# Side-chain replacements in a minibinder against a Marinimicrobia DUF374 protein

The starting design was a 65-residue, three-helix minibinder, set against a DUF374 domain-containing protein from a Marinimicrobia bacterium. All structures here, and all gains, losses and ties, were computed rather than measured.

Target sequence: MVKIKSYFLFILFFLIEKTCKWSFFGREVFEKAVSSKKPVLVCAWHGYFIFPLMFFKKNFTNINVVSSNHKDSMILGSVLKKYGFLLIKGSSSRGGKNVIKEMIRLYKRSQSVIVVTNDGPKGPPRIAKSGSLVLAKKLGAKIIFISGSSSSFKKLKTWDSFILPLPFSKNSVYFEEIDVSCNMPEKEFSNSISLKMNRIQNKIDRNSF

Starting binder: MSEDDREERERRIERESEELMDLYDELGIPLGKMFEGDPTDEDREDFVDFVDSMIDIYDRLLDED

Structure prediction before any mutation:
Amino acid sequence: MVKIKSYFLFILFFLIEKTCKWSFFGREVFEKAVSSKKPVLVCAWHGYFIFPLMFFKKNFTNINVVSSNHKDSMILGSVLKKYGFLLIKGSSSRGGKNVIKEMIRLYKRSQSVIVVTNDGPKGPPRIAKSGSLVLAKKLGAKIIFISGSSSSFKKLKTWDSFILPLPFSKNSVYFEEIDVSCNMPEKEFSNSISLKMNRIQNKIDRNSF
Amino acid sequence: MSEDDREERERRIERESEELMDLYDELGIPLGKMFEGDPTDEDREDFVDFVDSMIDIYDRLLDED
Repeated sequence: MVKIKSYFLFILFFLIEKTCKWSFFGREVFEKAVSSKKPVLVCAWHGYFIFPLMFFKKNFTNINVVSSNHKDSMILGSVLKKYGFLLIKGSSSRGGKNVIKEMIRLYKRSQSVIVVTNDGPKGPPRIAKSGSLVLAKKLGAKIIFISGSSSSFKKLKTWDSFILPLPFSKNSVYFEEIDVSCNMPEKEFSNSISLKMNRIQNKIDRNSF
Repeated sequence: MSEDDREERERRIERESEELMDLYDELGIPLGKMFEGDPTDEDREDFVDFVDSMIDIYDRLLDED
């Protein structure tokens, strides 16, 4: 069943990629972060993941993506592997420690980029979990939020209301650096990041720039 | 992005396109017209309706688990 669903989703992603128009606004923010040789954490909402996915699919190979062993995440993870993404996986009970260890190992490499869907794998939607954000702050990483909007789309009936653009739609992908210089307790920090990501997303959804 | 990375991505895209074209030929979907021909506005509308239906089917498949 996961195999069939993954193949189906792969076909949908292929049709969307090939038939849609894609525009990238502010990508120099990401490119500057990569050039800085600091660690880079890319943040996204699970329901908007199509937008960073298409940017990376079109422009990069071997991008590291944090994935879970939750069954809903296994379908998307299978498609990401077909696209050549490198998955950092956690188990249900010990996965957080394994993911953090792998993130540290990868960030010791020059120019490693790690992508997370901060509200996954189970949500609630648009509330960022703290683990990867706290690590990124401790390592002095650049935190880049990537999201977007589509002129025509459907939402899946999943917990994250995952957005699938329709063919021939116009899709705008936006890049914004999140400032993490403030000192605050870990919980307040992740909540602050959630608020910043959501403020940006609400502007994108309104198309008010 | 290096020239080797760009070339590898281009080869992957070509392979994925060929696999998809073969699959849709088996399903009787006129994908070749969409990529090899010059589709009309009606062809595009039909293709949007097809993909919209695929999304509905996928949504139902998720519910069956």

Binder helix 3 made most of the interface. Its F47, M54, I55 and Y58 lay along a hydrophobic target helix bearing F8, L12 and L15, while V48 and V51 met the target loop around P167. Binder D52 and D56 formed salt bridges with target K154. Helices 1 and 2 contributed less, with L20 and Y24 against target I11, and F35 against target K18 and T19.

## 1. S17M+M54D

S17M+M54D underperformed the starting design in silico. Binder S17 had no stable contact, but M54 had nestled among target F8, I11, L12 and L15. The new design could not be placed reliably, plausibly because aspartate is costly to bury among hydrocarbons.

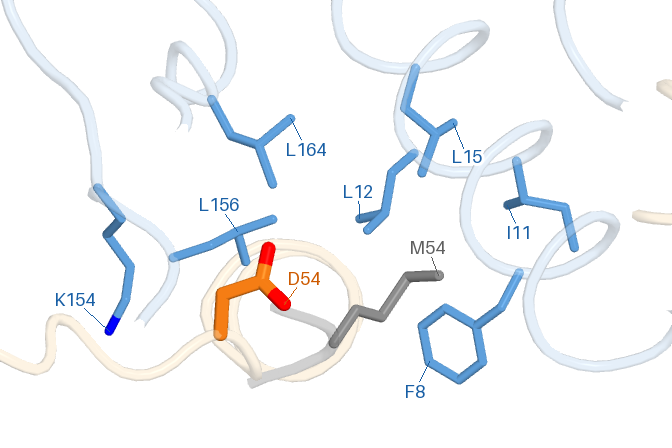
M54D overlaid on the earlier pose near target F8, I11, L12 and L15, with the old side chain gray, the new one orange and target residues blue. In every panel, a dashed line is a polar contact in that particular model; the description keeps to bonds found in a majority of the models.

## 2. L31M+F47Y

With L31M+F47Y, computed binding went down. Binder L31 had only grazed target L15, whereas F47 had bridged L15 and T19 to P167 and F168. A hydroxyl may fit poorly in that largely nonpolar site, but the pose was too uncertain to implicate either replacement.

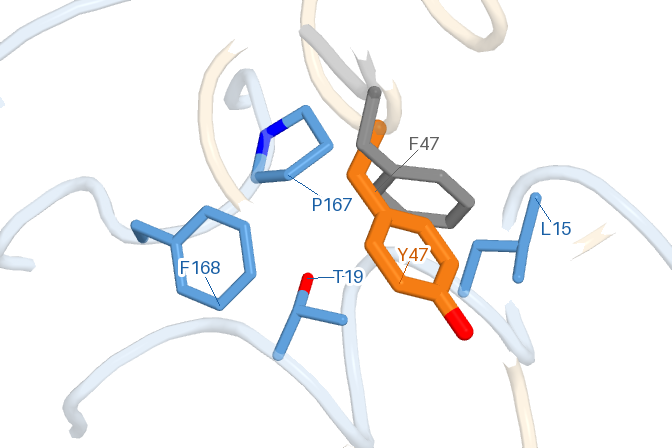
F47Y with target L15, T19, P167 and F168.

## 3. R44F+V51R

R44F+V51R was predicted to diminish binding. Binder R44 had rested on target F168, and V51 on P167. No dependable pose emerged, although a long, charged arginine seems an awkward substitute for a small valine against proline.

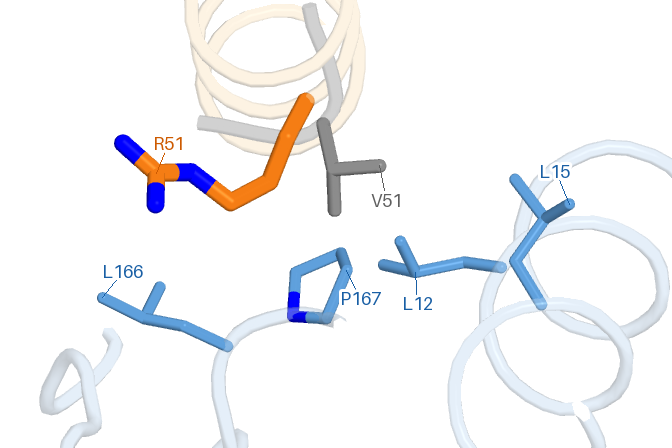
V51R with target L12, L15, L166 and P167.

## 4. Y24M+L62M

Y24M+L62M left predicted binding essentially unchanged. Binder M24 kept the contact with target I11 and reached L15, while M62 settled against I75, which leucine had only brushed. The added packing brought no clear benefit, and the starting design was retained.

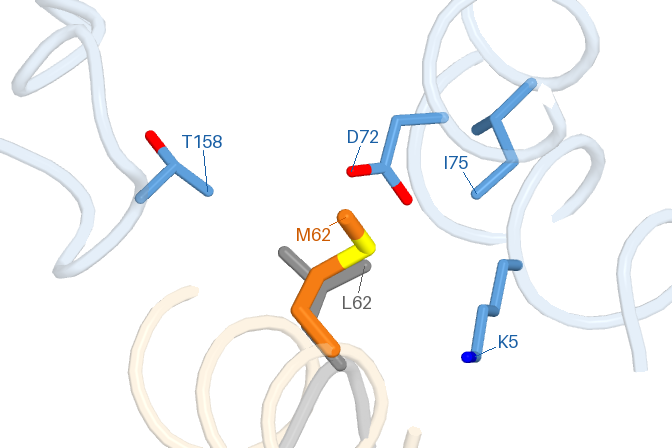
L62M with target K5, D72, I75 and T158.

## 5. L31M+M54L

Predicted binding was weaker with L31M+M54L. Both replacements preserved hydrophobic character where the binder had met target L15, yet the complex could not be modelled with confidence. L31M had now appeared in two weaker designs, though never alone.

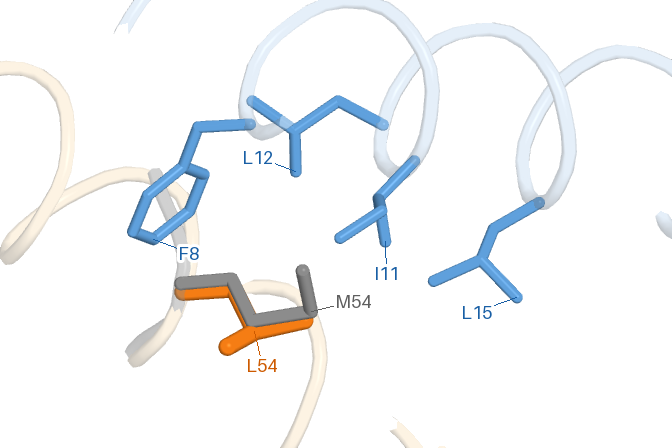
M54L with target F8, I11, L12 and L15.

## 6. E16K+F50W

E16K+F50W underperformed in silico. Binder E16 had lacked a lasting contact, and F50 had just skimmed target L15. The charge reversal or the bulkier ring could have been responsible, but no trustworthy pose was available to distinguish them.

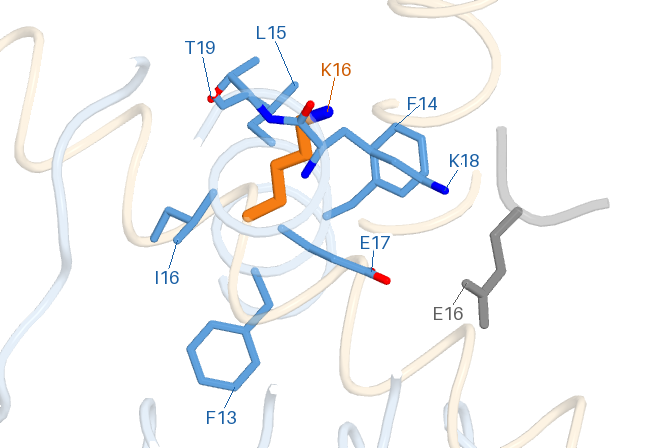
E16K overlaid on the earlier pose near target F14, E17 and K18.

## 7. S17A+M54L

For S17A+M54L, computed binding held about level. Binder A17 made no steady contact. L54 kept target F8 and L12 but gave up I11 and L15, and binder Y24 also lost I11. Leucine was thus tolerable at 54, which cast further suspicion on L31M. Neither replacement was kept at this stage.

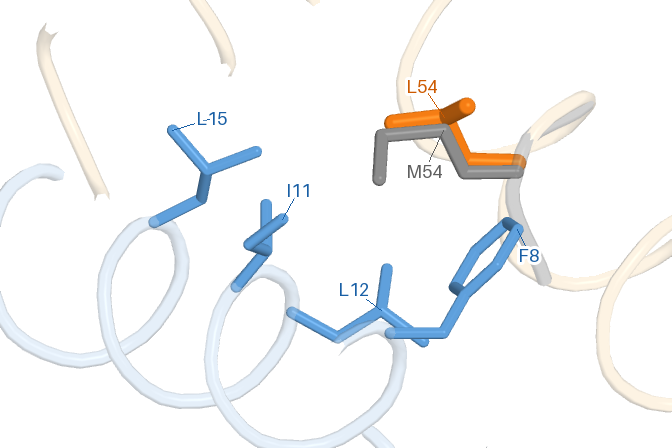
M54L among target F8, I11, L12 and L15.

## 8. E16A+L23E

E16A+L23E made little difference to predicted binding. Neither binder position engaged the target consistently before or after, although Y24 slipped off target I11. The acid at 16 appeared dispensable in this pose, and the starting design stayed in place.

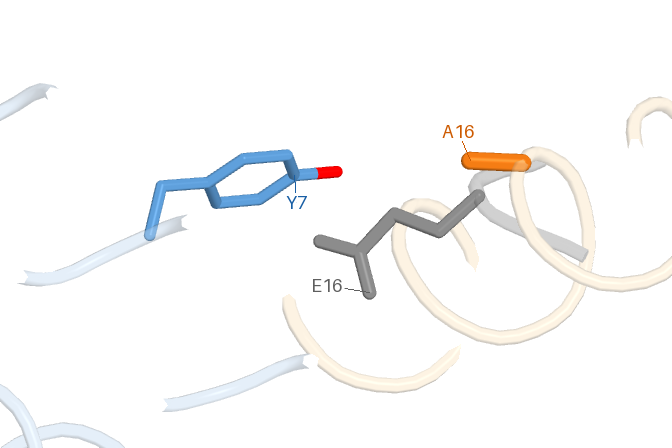
E16A near target Y7, with the old binder overlaid on the new pose.

## 9. E16K+I57Q

Computed binding went down with E16K+I57Q. Binder I57 had lain against target F8, and the new design had no reliable pose. Polar glutamine may have been a poor partner for that ring. E16K had also now accompanied two losses, whereas alanine was tolerated, hinting that positive charge was unwelcome there.

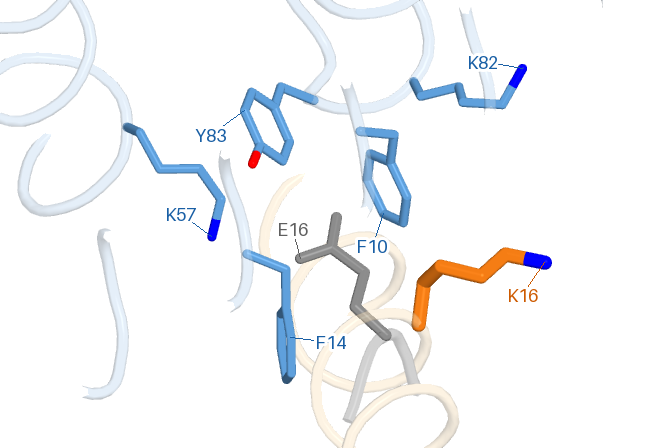
E16K overlaid on the earlier pose near target F10, F14, K57 and K82.

## 10. I13G+M54L

I13G+M54L outperformed the starting design in silico and became the best design so far. Binder L54 again touched target F8 and L12, while position 13 had no stable contact as either residue. Since M54L had given no gain alongside S17A, the glycine may have mattered, but the contacts did not show how.

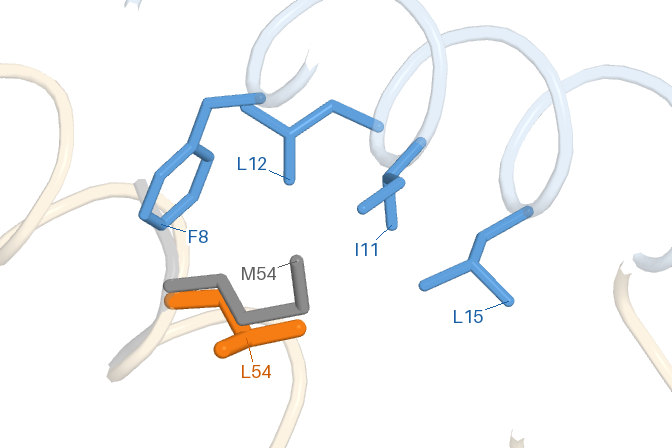
M54L beside target F8, I11, L12 and L15.

## 11. D52K+I57L

D52K+I57L was predicted to boost binding, and both replacements were carried forward. Binder K52 lost the salt bridge with target K154 but still lay against that residue and reached L166, presumably through its long aliphatic stem. L57 maintained the contact with target F8. That salt bridge was evidently expendable, though either replacement could have supplied the gain.

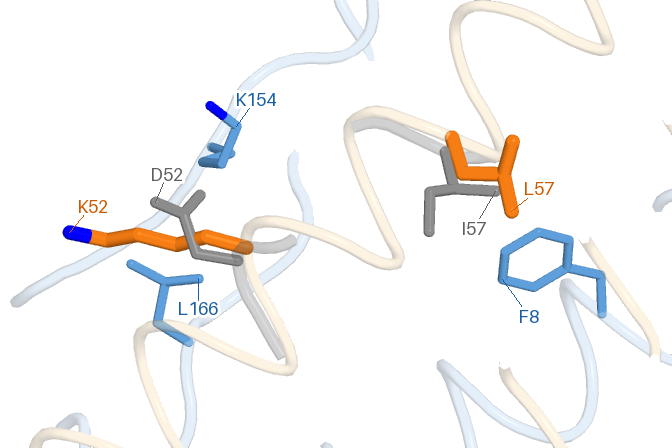
D52K and I57L with target F8, K154 and L166.

## 12. S17F+L62D

S17F+L62D gave weaker predicted binding than the best design so far. Binder F17 met target Y7, F8 and I11, and D62 traded glancing contacts for a salt bridge with K5. However, the pose shifted and binder Y58 lost target L12, so the new interactions may have come at the expense of existing packing.

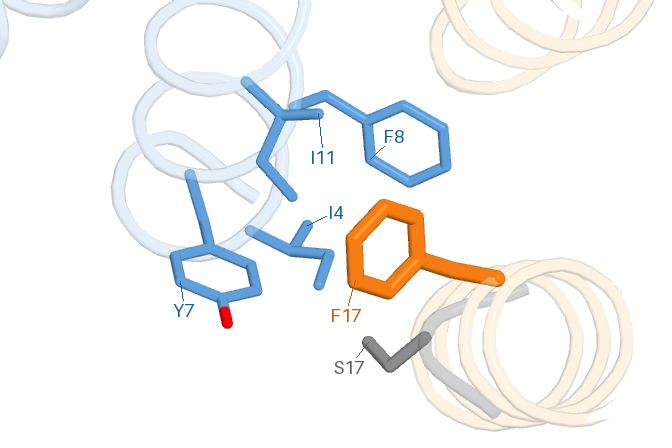
S17F near target I4, Y7, F8 and I11, with the old binder overlaid on the new pose.

## 13. E14M+D22A+F35L

Computed binding went up with E14M+D22A+F35L, and all three replacements were kept. Binder L35 covered target K18 and T19 as phenylalanine had, and positions 14 and 22 remained without steady partners. The contacts left the gain unexplained.

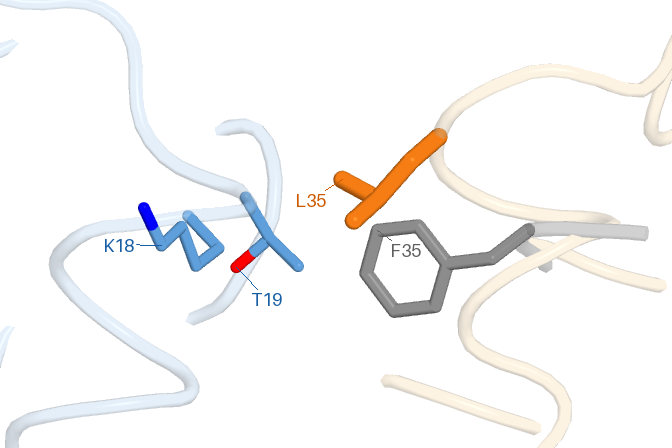
F35L with target K18 and T19.

## 14. S17F+L31F+L62D

S17F+L31F+L62D underperformed the best design so far in silico. Binder L31 had by now been packing against target F14 and L15, and F31 lost both, while neighbouring M34 and L35 lost target F168 and T19, respectively. F17 found no stable partner. D62 paired with target K5 and K71, but those salt bridges apparently could not offset the loosening of helix 2.

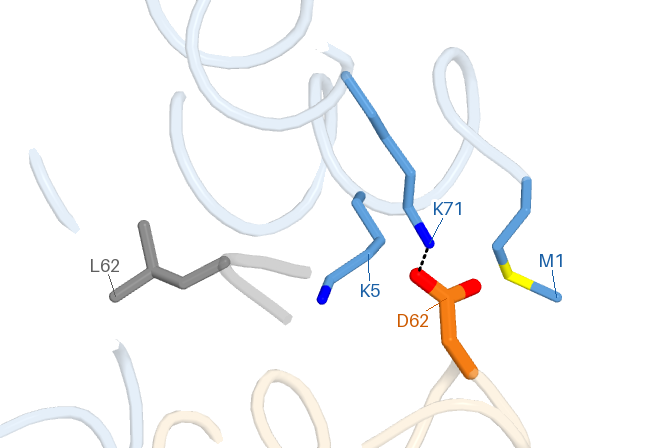
L62D near target M1, K5 and K71, with the old binder overlaid on the new pose.

## 15. L20V+D59W

Predicted binding was far weaker with L20V+D59W. Binder V20 retained target F10, where L20 had come to rest, and added F14. W59 touched target K157 and T158 but lost L156 and the hydrogen bond to the K157 backbone, and binder Y58 lost L156 too. Disruption at this loop was the likelier cause, since tryptophan cannot accept a hydrogen bond as aspartate does.

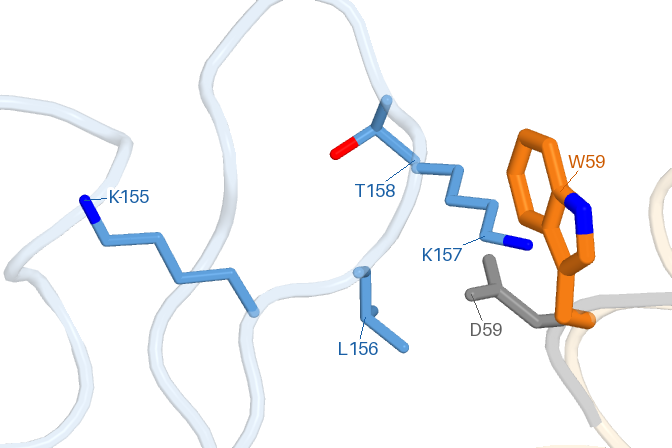
D59W with target K155, L156, K157 and T158.

## 16. L20I+Y24F

L20I+Y24F outperformed the best design so far in silico and took its place. Binder I20 spanned target F10 and F14, while F24 kept I11 but released F14. Farther along helix 1, R9 gained a hydrogen bond to the target K58 backbone and R12 met target Y83. This broader engagement may have outweighed the loss of binder L31's contact with target F14 and L35's with T19.

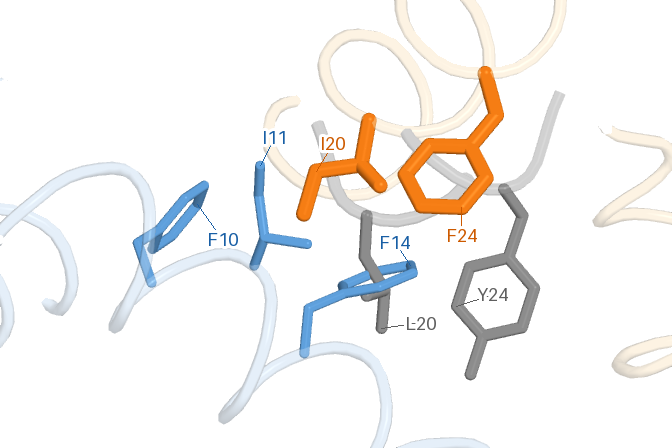
L20I and Y24F near target F10, I11 and F14, with the old binder overlaid on the new pose.

## 17. R9I+S17F

With R9I+S17F, predicted binding was stronger, and both replacements were retained. Binder I9 gave up arginine's hydrogen bonds to the backbone of target K58 and N59 but still packed along K58 through T61. F17 met target F14, as serine had by this stage, offering it a larger nonpolar surface. S17F had earlier appeared in two weaker designs, both with L62D, so its value probably depended on its companions and the position of helix 1.

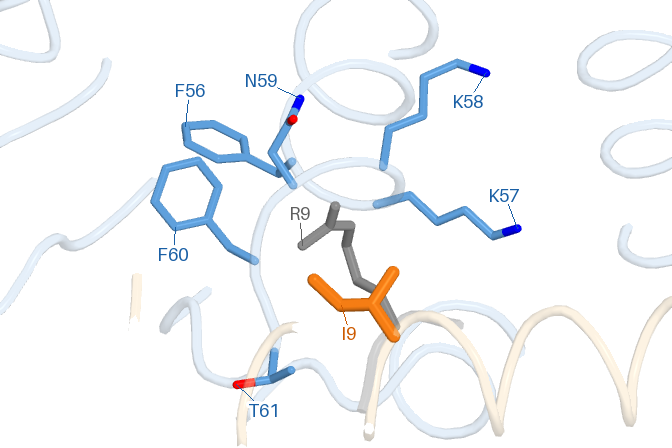
R9I with the target segment from F56 to T61.

## What this target wants from a binder

Design 17 was the best overall, with far stronger predicted binding than the start and a confidently modelled interface. It carried R9I+I13G+E14M+S17F+L20I+D22A+Y24F+F35L+D52K+M54L+I57L.

Final binder: MSEDDREEIERRGMREFEEIMALFDELGIPLGKMLEGDPTDEDREDFVDFVKSLIDLYDRLLDED

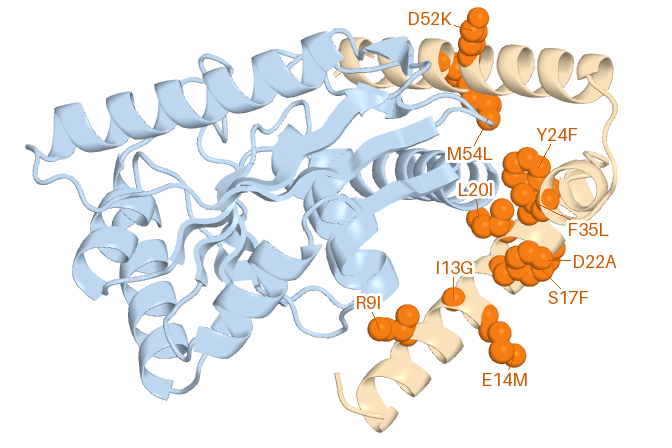
The final complex, with the target pale blue, the binder pale orange and side chains that differ from the start as orange spheres.

The predictions favored a hydrophobic face on binder helix 3: L54, I55, L57 and Y58 over the target patch around F8 and L12, and F47, V48 and V51 at P167 and F168. At its edge, D59 hydrogen-bonded to the target K157 backbone and D56 paired with K154, while position 52 accepted a long lysine reaching L166.

They also favored nonpolar side chains on the other helices, with binder F17 and I20 over target F10 and F14, F24 and L31 toward L15, and I9 along K58 to T61. Binder E16 and E19 ended up paired with target K57 and K82, respectively.

The predictions argued against charged or polar residues at binder 51, 54 and 57, tyrosine at 47, lysine at 16, methionine or phenylalanine at 31, aspartate at 62 and especially tryptophan at 59. Each was tested only alongside other replacements, so these cautions remain inferences.